The target is bacteriohemerythrin from Brachyspira.

Target sequence: MDWSESYNTNNEHIDEQHKKLLNFINDIYSAIYEEDEDRVKNVFNMTLDYTKYHFADEEKLQKENADRYKKIKEHFEQHRSFENLVSKKISELNTSNNWKNTALDMANILSKWLIQHIGVWDKEFVKIAGI

Starting nanobody, numbered sequentially like the target: EVQLVESGGGLVQAGGSLRLSCAASGSISSNNIMRWYRQAPGKQRELVASIIGDVYKVYVDSVKGRFTISRDNAENTLYLQMNSLKPEDTAVYYCWDEDLKSGSKKYWGQGTQVTVSS

Backbone model:
Amino acid sequence: MDWSESYNTNNEHIDEQHKKLLNFINDIYSAIYEEDEDRVKNVFNMTLDYTKYHFADEEKLQKENADRYKKIKEHFEQHRSFENLVSKKISELNTSNNWKNTALDMANILSKWLIQHIGVWDKEFVKIAGI
Amino acid sequence: EVQLVESGGGLVQAGGSLRLSCAASGSISSNNIMRWYRQAPGKQRELVASIIGDVYKVYVDSVKGRFTISRDNAENTLYLQMNSLKPEDTAVYYCWDEDLKSGSKKYWGQGTQVTVSS
Repeated sequence: MDWSESYNTNNEHIDEQHKKLLNFINDIYSAIYEEDEDRVKNVFNMTLDYTKYHFADEEKLQKENADRYKKIKEHFEQHRSFENLVSKKISELNTSNNWKNTALDMANILSKWLIQHIGVWDKEFVKIAGI
Repeated sequence: EVQLVESGGGLVQAGGSLRLSCAASGSISSNNIMRWYRQAPGKQRELVASIIGDVYKVYVDSVKGRFTISRDNAENTLYLQMNSLKPEDTAVYYCWDEDLKSGSKKYWGQGTQVTVSS
């Protein structure tokens, strides 16, 4: 997956973190292509850790702009739902007898979710907050 | 069982373009890995390009920048856009599909001839 200008929120800090998430997703696809099960598992765990870091940082920014951004509760719920989904999928990957299908399913979900979340939630937040 | 049918091959002069299509008889999802292979006379079948899910693409060095793999899941079709064709690209081109949901069952198309003349 290549970075697209359509993914830019126009906040440099947030955009840089989104690019790092995209790089993690590309590493998962690369590991699937190479059929490297151990690398797939390791990269998924690093992706979850970075996702939690990114969401915590973004949520701090949202709280600091609560006077203008009124969708904080719903936005946090999107973040928690995604973290839970990724955690569940990692558990499935660790116990799966079809690791390659499980890994590809997870990678496809992550890539679609990231693009949709930026487009629907993060762009609106940055615009409303003026940051 | 999935059947794969390639089309779009033919005779073209060097520097020309062709677009290959591979129609699948069954549903193709984001849980398929799809590839193009080619086999020149007297040579072994070789990988040309792979698409993993919908978005991750891999090319052999000899075709990078000239060939583009893509897929349309709604149409159950895989594509290969071939630009700046060279005589060395002359081969039978085969579509390949791995269905990860079916335990990684693999399917081959029957091939389409591409001939590049100088």

All structures and binding effects here are computational predictions, not measurements.

## Variant 1: position 100

The binder's CDR3 Leu100 rests against target Lys100, Asn101 and Leu104, and its backbone hydrogen-bonds to Asn98. Would valine in place of Leu100 mature the predicted affinity?

No, it erodes it badly, and the starting design stays. No reliable binding arrangement emerges. Valine is shorter and branches beside the backbone, so it may fit this helical surface poorly.

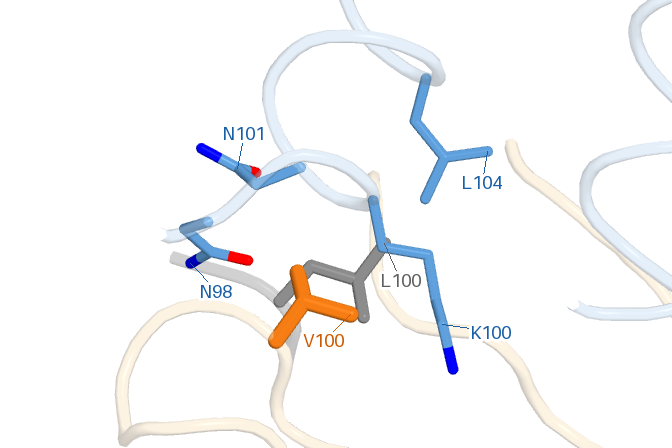
Valine replacing Leu100 near target Asn98, Lys100, Asn101 and Leu104, with the old side chain gray, the new orange and the target blue. Only one of the repeated predictions is pictured each time, with dashes for its possible hydrogen bonds; the text follows the consensus of the predictions, so the two can differ.

## Variant 2: position 100 again

Does isoleucine in place of Leu100, facing those same residues, give the target a stronger predicted partner?

No, a much weaker one, and it is dropped. The binder shifts, position 100 loses consistent contact, and binder Asn31 loses its hydrogen bonds to target Asn101. Isoleucine matches leucine in size, so branching near the backbone is the likely problem.

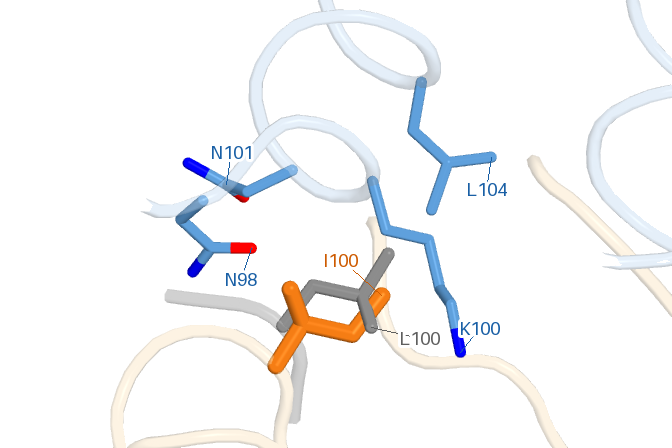
Isoleucine replacing Leu100 near target Asn98, Lys100, Asn101 and Leu104.

## Variant 3: positions 31 and 50

The binder's CDR1 Asn31 hydrogen-bonds to target Asn101 and touches Asp105; its CDR2 Ser50 meets target Tyr33. What would you expect from glutamate in place of Asn31 and alanine in place of Ser50?

Expect far weaker binding; neither mutation is kept. The complex cannot be modelled convincingly. Glutamate may repel Asp105, though alanine could also contribute.

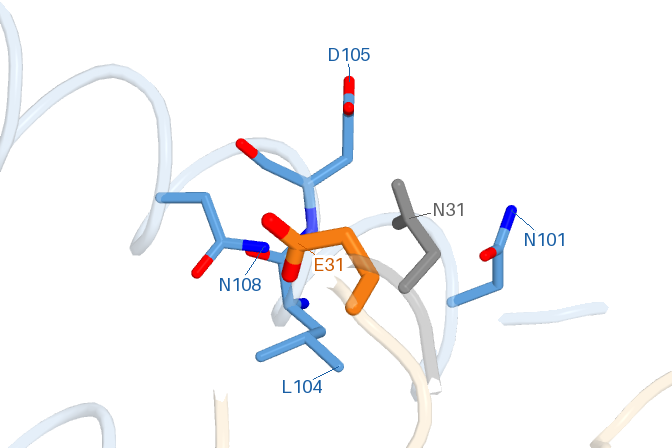
Glutamate replacing Asn31, overlaid on the earlier pose near target Asn101, Leu104, Asp105 and Asn108.

## Variant 4: positions 35 and 101

The binder's CDR1 Arg35 grazes target Tyr33, and its CDR3 Lys101 grazes target Asn101. Is predicted binding better with phenylalanine in place of Arg35 and threonine in place of Lys101?

No, it is much worse, and both are discarded. The binder finds no dependable placement, which such light original contacts do not explain.

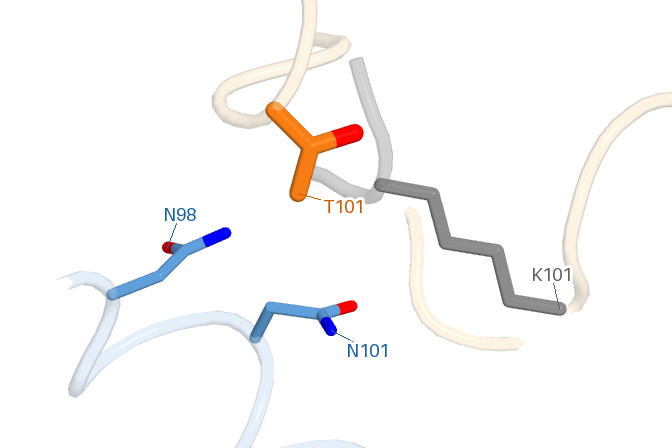
Threonine replacing Lys101, overlaid on the earlier pose near target Asn98 and Asn101.

## Variant 5: positions 31 and 100

Binder Asn31 and Leu100 both contact target Asn101. Would phenylalanine in place of Asn31 and arginine in place of Leu100 mature the predicted affinity?

No, it falls steeply, so the starting design remains. The binding arrangement is uncertain. Phenylalanine cannot make the amide's hydrogen bonds, and arginine brings positive charge toward target Lys100; either could be responsible.

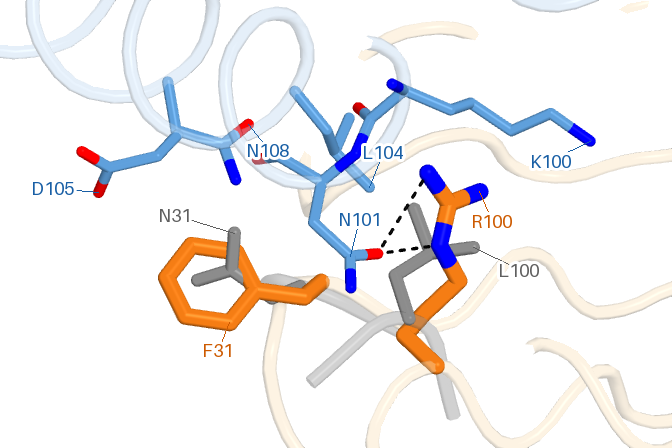
Arginine replacing Leu100 and phenylalanine replacing Asn31 near target Lys100, Asn101, Leu104, Asp105 and Asn108.

## Variant 6: positions 55 and 58

In the binder's CDR2, Val55 touches target Met1 and Tyr29, and Val58 touches Tyr33. Do phenylalanine in place of Val55 and lysine in place of Val58 make a stronger predicted partner?

Yes, a stronger one, which becomes the best design so far. Phe55 additionally reaches target Ser111, Lys112 and Ile115 and forms a backbone hydrogen bond with Met1, while Lys58 still meets Tyr33. Binder Asp54 gains a salt bridge to Lys112, although Asn31 loses its bond to the Asn101 backbone. The ring's wider coverage plausibly helps, but the credit belongs to the pair.

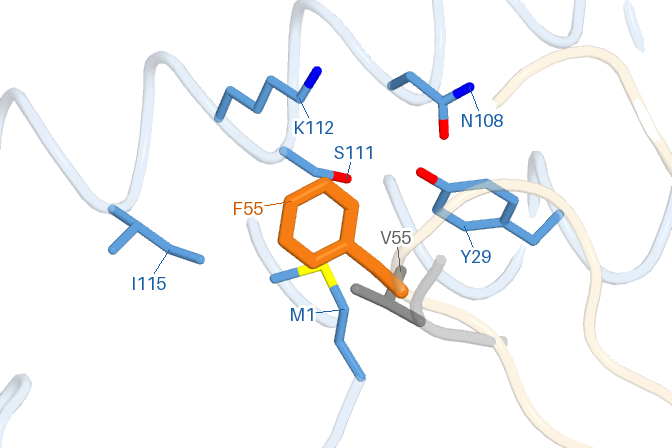
Phenylalanine replacing Val55 near target Met1, Tyr29, Ser111, Lys112 and Ile115.

## Variant 7: positions 30 and 100

The binder's CDR1 Ser30 hydrogen-bonds through its backbone to target Asn108, and Leu100 keeps its original contacts. What would you expect from glycine in place of Ser30 and methionine in place of Leu100?

Expect roughly unchanged binding; neither is adopted. Both backbone bonds survive, and binder Asn31 regains its bond to the Asn101 backbone. Met100 touches target Lys100 and Asn101 but misses Leu104. Like leucine, methionine is unbranched near the backbone, which may explain why it is tolerated.

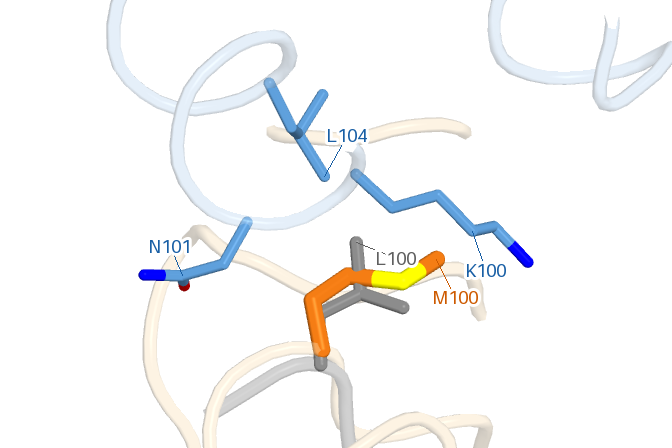
Methionine replacing Leu100 near target Lys100, Asn101 and Leu104.

## Variant 8: positions 33 and 55

The binder's CDR1 Ile33 brushes target Ile32, Lys100 and Leu104, while Phe55 spans Met1, Tyr29, Ser111, Lys112 and Ile115. Is predicted binding better with aspartate in place of Ile33 and tryptophan in place of Phe55?

No, it is far worse, and both are rejected. No credible complex results. Aspartate may put charge in a largely nonpolar spot, or tryptophan may be too bulky.

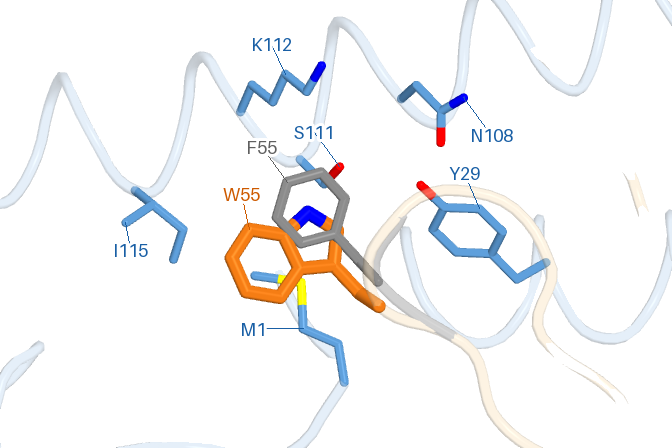
Tryptophan replacing Phe55 near target Met1, Tyr29, Ser111, Lys112 and Ile115.

## Variant 9: positions 100 and 101

Binder Leu100 lies against target Lys100, Asn101 and Leu104, and binder Lys101 skims Asn101. Would arginine in place of Leu100 and serine in place of Lys101 mature the predicted affinity?

No, it drops sharply, and neither is retained. The placement is again unreliable. Both variants containing Arg100 fare badly, suggesting repulsion from target Lys100, though neither tests it alone.

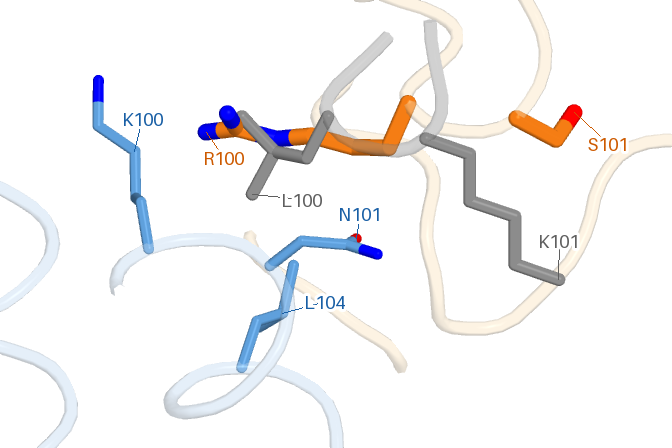
Arginine replacing Leu100 and serine replacing Lys101 near target Lys100, Asn101 and Leu104.

## Variant 10: positions 35 and 101 again

Binder Arg35 and Lys101 still only graze target Tyr33 and Asn101, respectively. Do lysine in place of Arg35 and proline in place of Lys101 make a stronger predicted partner?

Yes, and both are carried forward. Lys35 now sits against Tyr33 and Pro101 against Asn101, while binder Ser50 gains a hydrogen bond to Tyr33. Lysine may fit more snugly and proline may stiffen CDR3, but their effects are not separated.

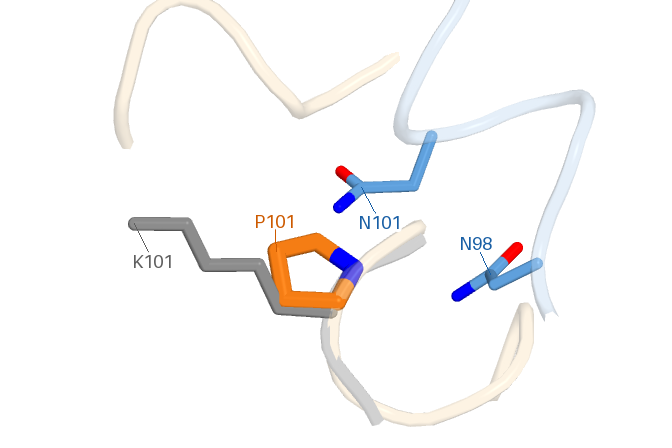
Proline replacing Lys101 near target Asn98 and Asn101.

## Variant 11: position 52

The binder's CDR2 Ile52 now contacts target Tyr33. What would you expect from valine in place of Ile52?

Expect stronger binding; this becomes the best design so far. Val52 touches both Tyr29 and Tyr33, and binder Asn31 gains contact with target Leu104, although Phe55 loses Ile115. Removing one carbon probably lets the loop settle better against the tyrosines.

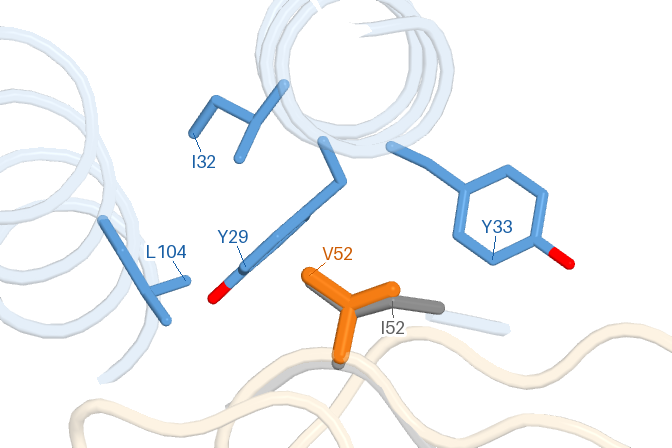
Valine replacing Ile52 near target Tyr29, Ile32, Tyr33 and Leu104.

## Variant 12: position 53

The binder's CDR2 Gly53 makes only faint contact with target Leu104 and Asn108. Is predicted binding better with leucine in place of Gly53?

No, it is much worse, so glycine stays. The complex has no trustworthy arrangement. There may be too little room against the helix, or the loop may need backbone angles that favor glycine.

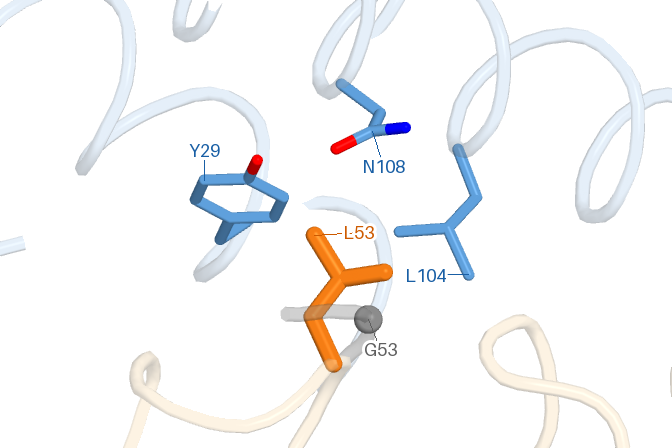
Leucine replacing Gly53 near target Tyr29, Leu104 and Asn108.

## Variant 13: positions 31 and 104

Binder Asn31 hydrogen-bonds to target Asn101 and touches Leu104 and Asp105; the binder's CDR3 Ser104 brushes target Lys100. Would glutamine in place of Asn31 and alanine in place of Ser104 mature the predicted affinity?

No, it erodes it, and both are dropped. Gln31 keeps the old contacts and adds hydrogen bonds to target Asp105 and Asn108, while Ala104 makes no lasting contact. These contacts do not explain the decline.

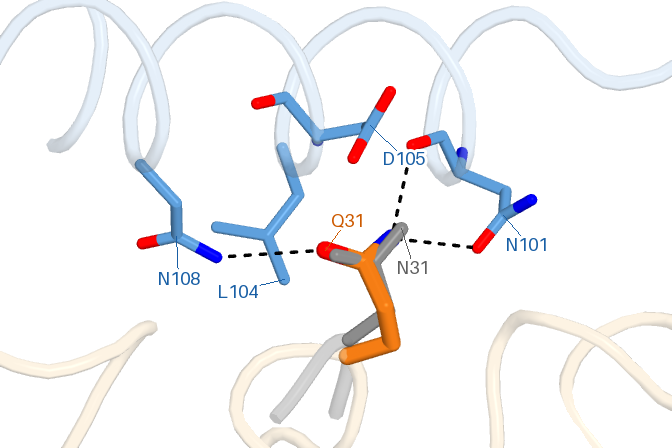
Glutamine replacing Asn31 near target Asn101, Leu104, Asp105 and Asn108.

## Variant 14: positions 50 and 53

Binder Ser50 hydrogen-bonds to target Tyr33, and Gly53 skims Leu104 and Asn108. Does valine in place of both Ser50 and Gly53 make a stronger predicted partner?

No, a far weaker one, which is set aside. Val50 touches Tyr33 without the hydrogen bond, and Val53 presses against Leu104 and Asn108. Binder Val52 trades Tyr33 for Leu104, and Asp54 loses its salt bridge, suggesting that CDR2 is displaced.

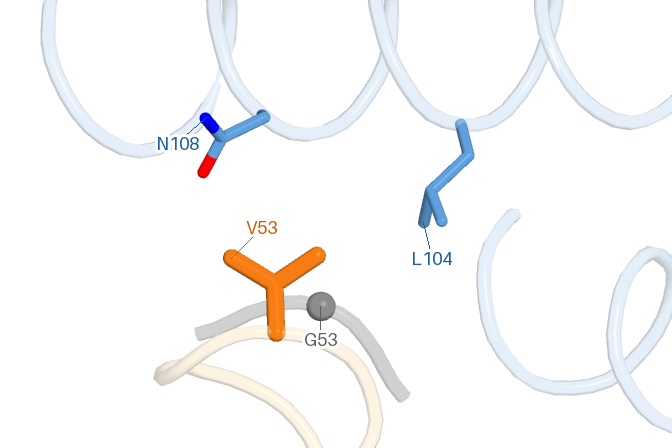
Valine replacing Gly53 near target Leu104 and Asn108.

## Variant 15: positions 53 and 56

The binder's CDR2 Tyr56 lies along target Asn26, Tyr29 and Ser30, and Gly53 is near Leu104 and Asn108. What would you expect from asparagine in place of Gly53 and phenylalanine in place of Tyr56?

Expect much weaker binding; neither is kept. Asn53 hydrogen-bonds to target Tyr29 and Asn108, and Phe56 exchanges Asn26 for Tyr33. Binder Asp54 and Phe55 both lose their hold on target Lys112, so the new bonds may come at the expense of the loop's fit.

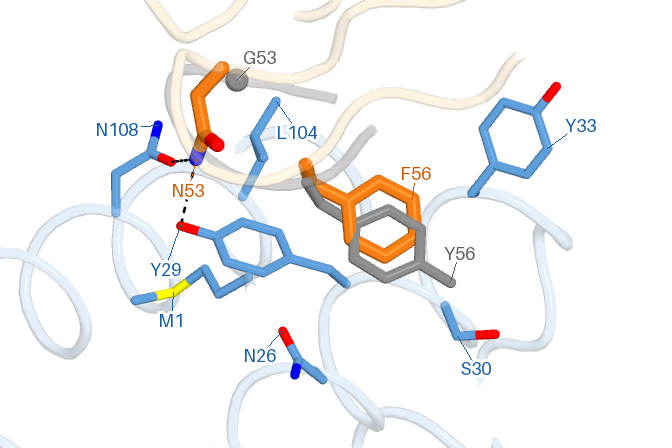
Phenylalanine replacing Tyr56 and asparagine replacing Gly53 near target Asn26, Tyr29, Ser30, Tyr33 and Asn108.

## Variant 16: positions 31 and 98

Binder Asn31 bonds to target Asn101, while CDR3 Glu98 forms a salt bridge with target Lys100 but sits near the similarly charged Glu35. Is predicted binding better with histidine in place of Asn31 and tyrosine in place of Glu98?

No, it is far worse, and both are discarded. No convincing placement is found. Tyrosine would relieve the repulsion but forfeit the salt bridge, and histidine may not reproduce the amide's bonds.

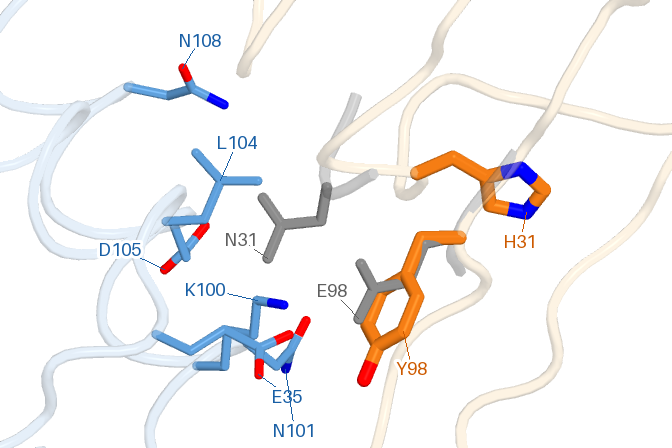
Histidine replacing Asn31 and tyrosine replacing Glu98, overlaid on the earlier pose near target Glu35, Lys100, Asn101 and Asp105.

## Variant 17: positions 30 and 53

Binder Ser30 now has no consistent target contact, and Gly53 grazes target Leu104 and Asn108. Would valine in place of Ser30 and proline in place of Gly53 mature the predicted affinity?

No, it erodes it severely, so neither is adopted. Val30 brushes Asn108 and Pro53 meets Leu104. Binder Val52 loses target Tyr33, Tyr56 loses Asn26, and Asn31 loses its bond to the Asn101 backbone. Proline's rigid ring may distort CDR2.

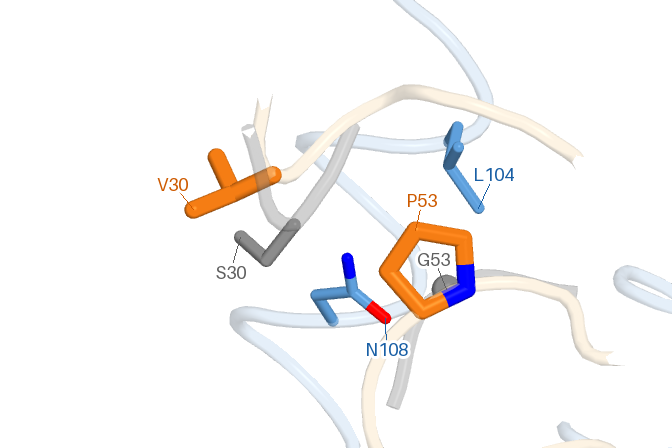
Proline replacing Gly53 and valine replacing Ser30 near target Leu104 and Asn108.

## Variant 18: positions 35 and 53

Binder Lys35 rests against target Tyr33, and Gly53 lies close to Leu104 and Asn108. Do glutamate in place of Lys35 and threonine in place of Gly53 make a stronger predicted partner?

No, a weaker one, and it is not kept. Glu35 hydrogen-bonds to Tyr33, and Thr53 touches both neighbors and hydrogen-bonds to Asn108. However, binder Asp54 loses its salt bridge and Tyr56 loses target Asn26, again suggesting that a side chain at 53 unsettles the loop.

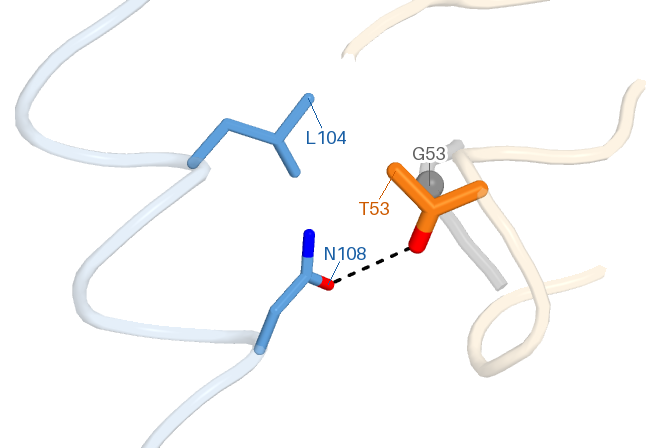
Threonine replacing Gly53 near target Leu104 and Asn108.

## What the predictions favor

The overall best design is variant 11, carrying Lys35, Val52, Phe55, Lys58 and Pro101. It is predicted to bind far better than the starting nanobody, with a confidently modelled interface.

Final sequence: EVQLVESGGGLVQAGGSLRLSCAASGSISSNNIMKWYRQAPGKQRELVASIVGDFYKKYVDSVKGRFTISRDNAENTLYLQMNSLKPEDTAVYYCWDEDLPSGSKKYWGQGTQVTVSS

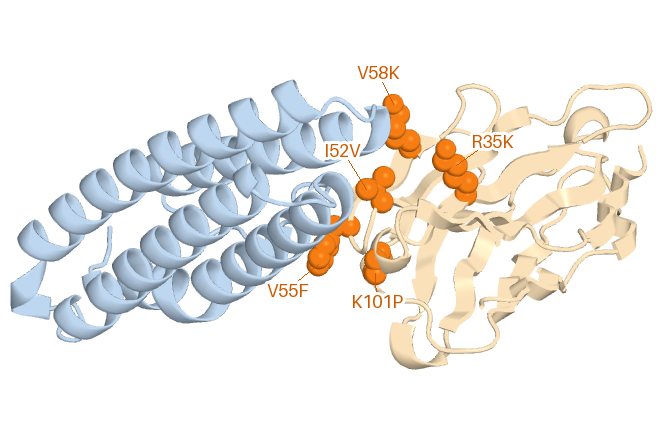
The final complex, with the target pale blue, the binder pale orange and the changed side chains as orange spheres.

The predictions favor a binder that covers the target's helical Tyr29 and Tyr33. Compact Val52 touches both, Tyr56 lies along Tyr29, and Lys35, Ser50 and Lys58 surround Tyr33, with serine supplying a hydrogen bond. Phenylalanine at binder position 55 reaches from target Met1 to Lys112. Acidic side chains at binder positions 54 and 98 pair with target Lys112 and Lys100.

Around target Asn101 and Leu104, the predictions favor a short amide at binder position 31, leucine or possibly methionine at 100, and proline at 101, which was tested only alongside Lys35.

They disfavor valine and isoleucine at 100, and probably arginine. Every variant replacing Asn31 or Gly53 has weaker predicted binding, although only leucine at 53 was tested alone. Extra hydrogen bonds at those two positions bring no predicted gain in these variants, so preserving the existing fit appears to matter more.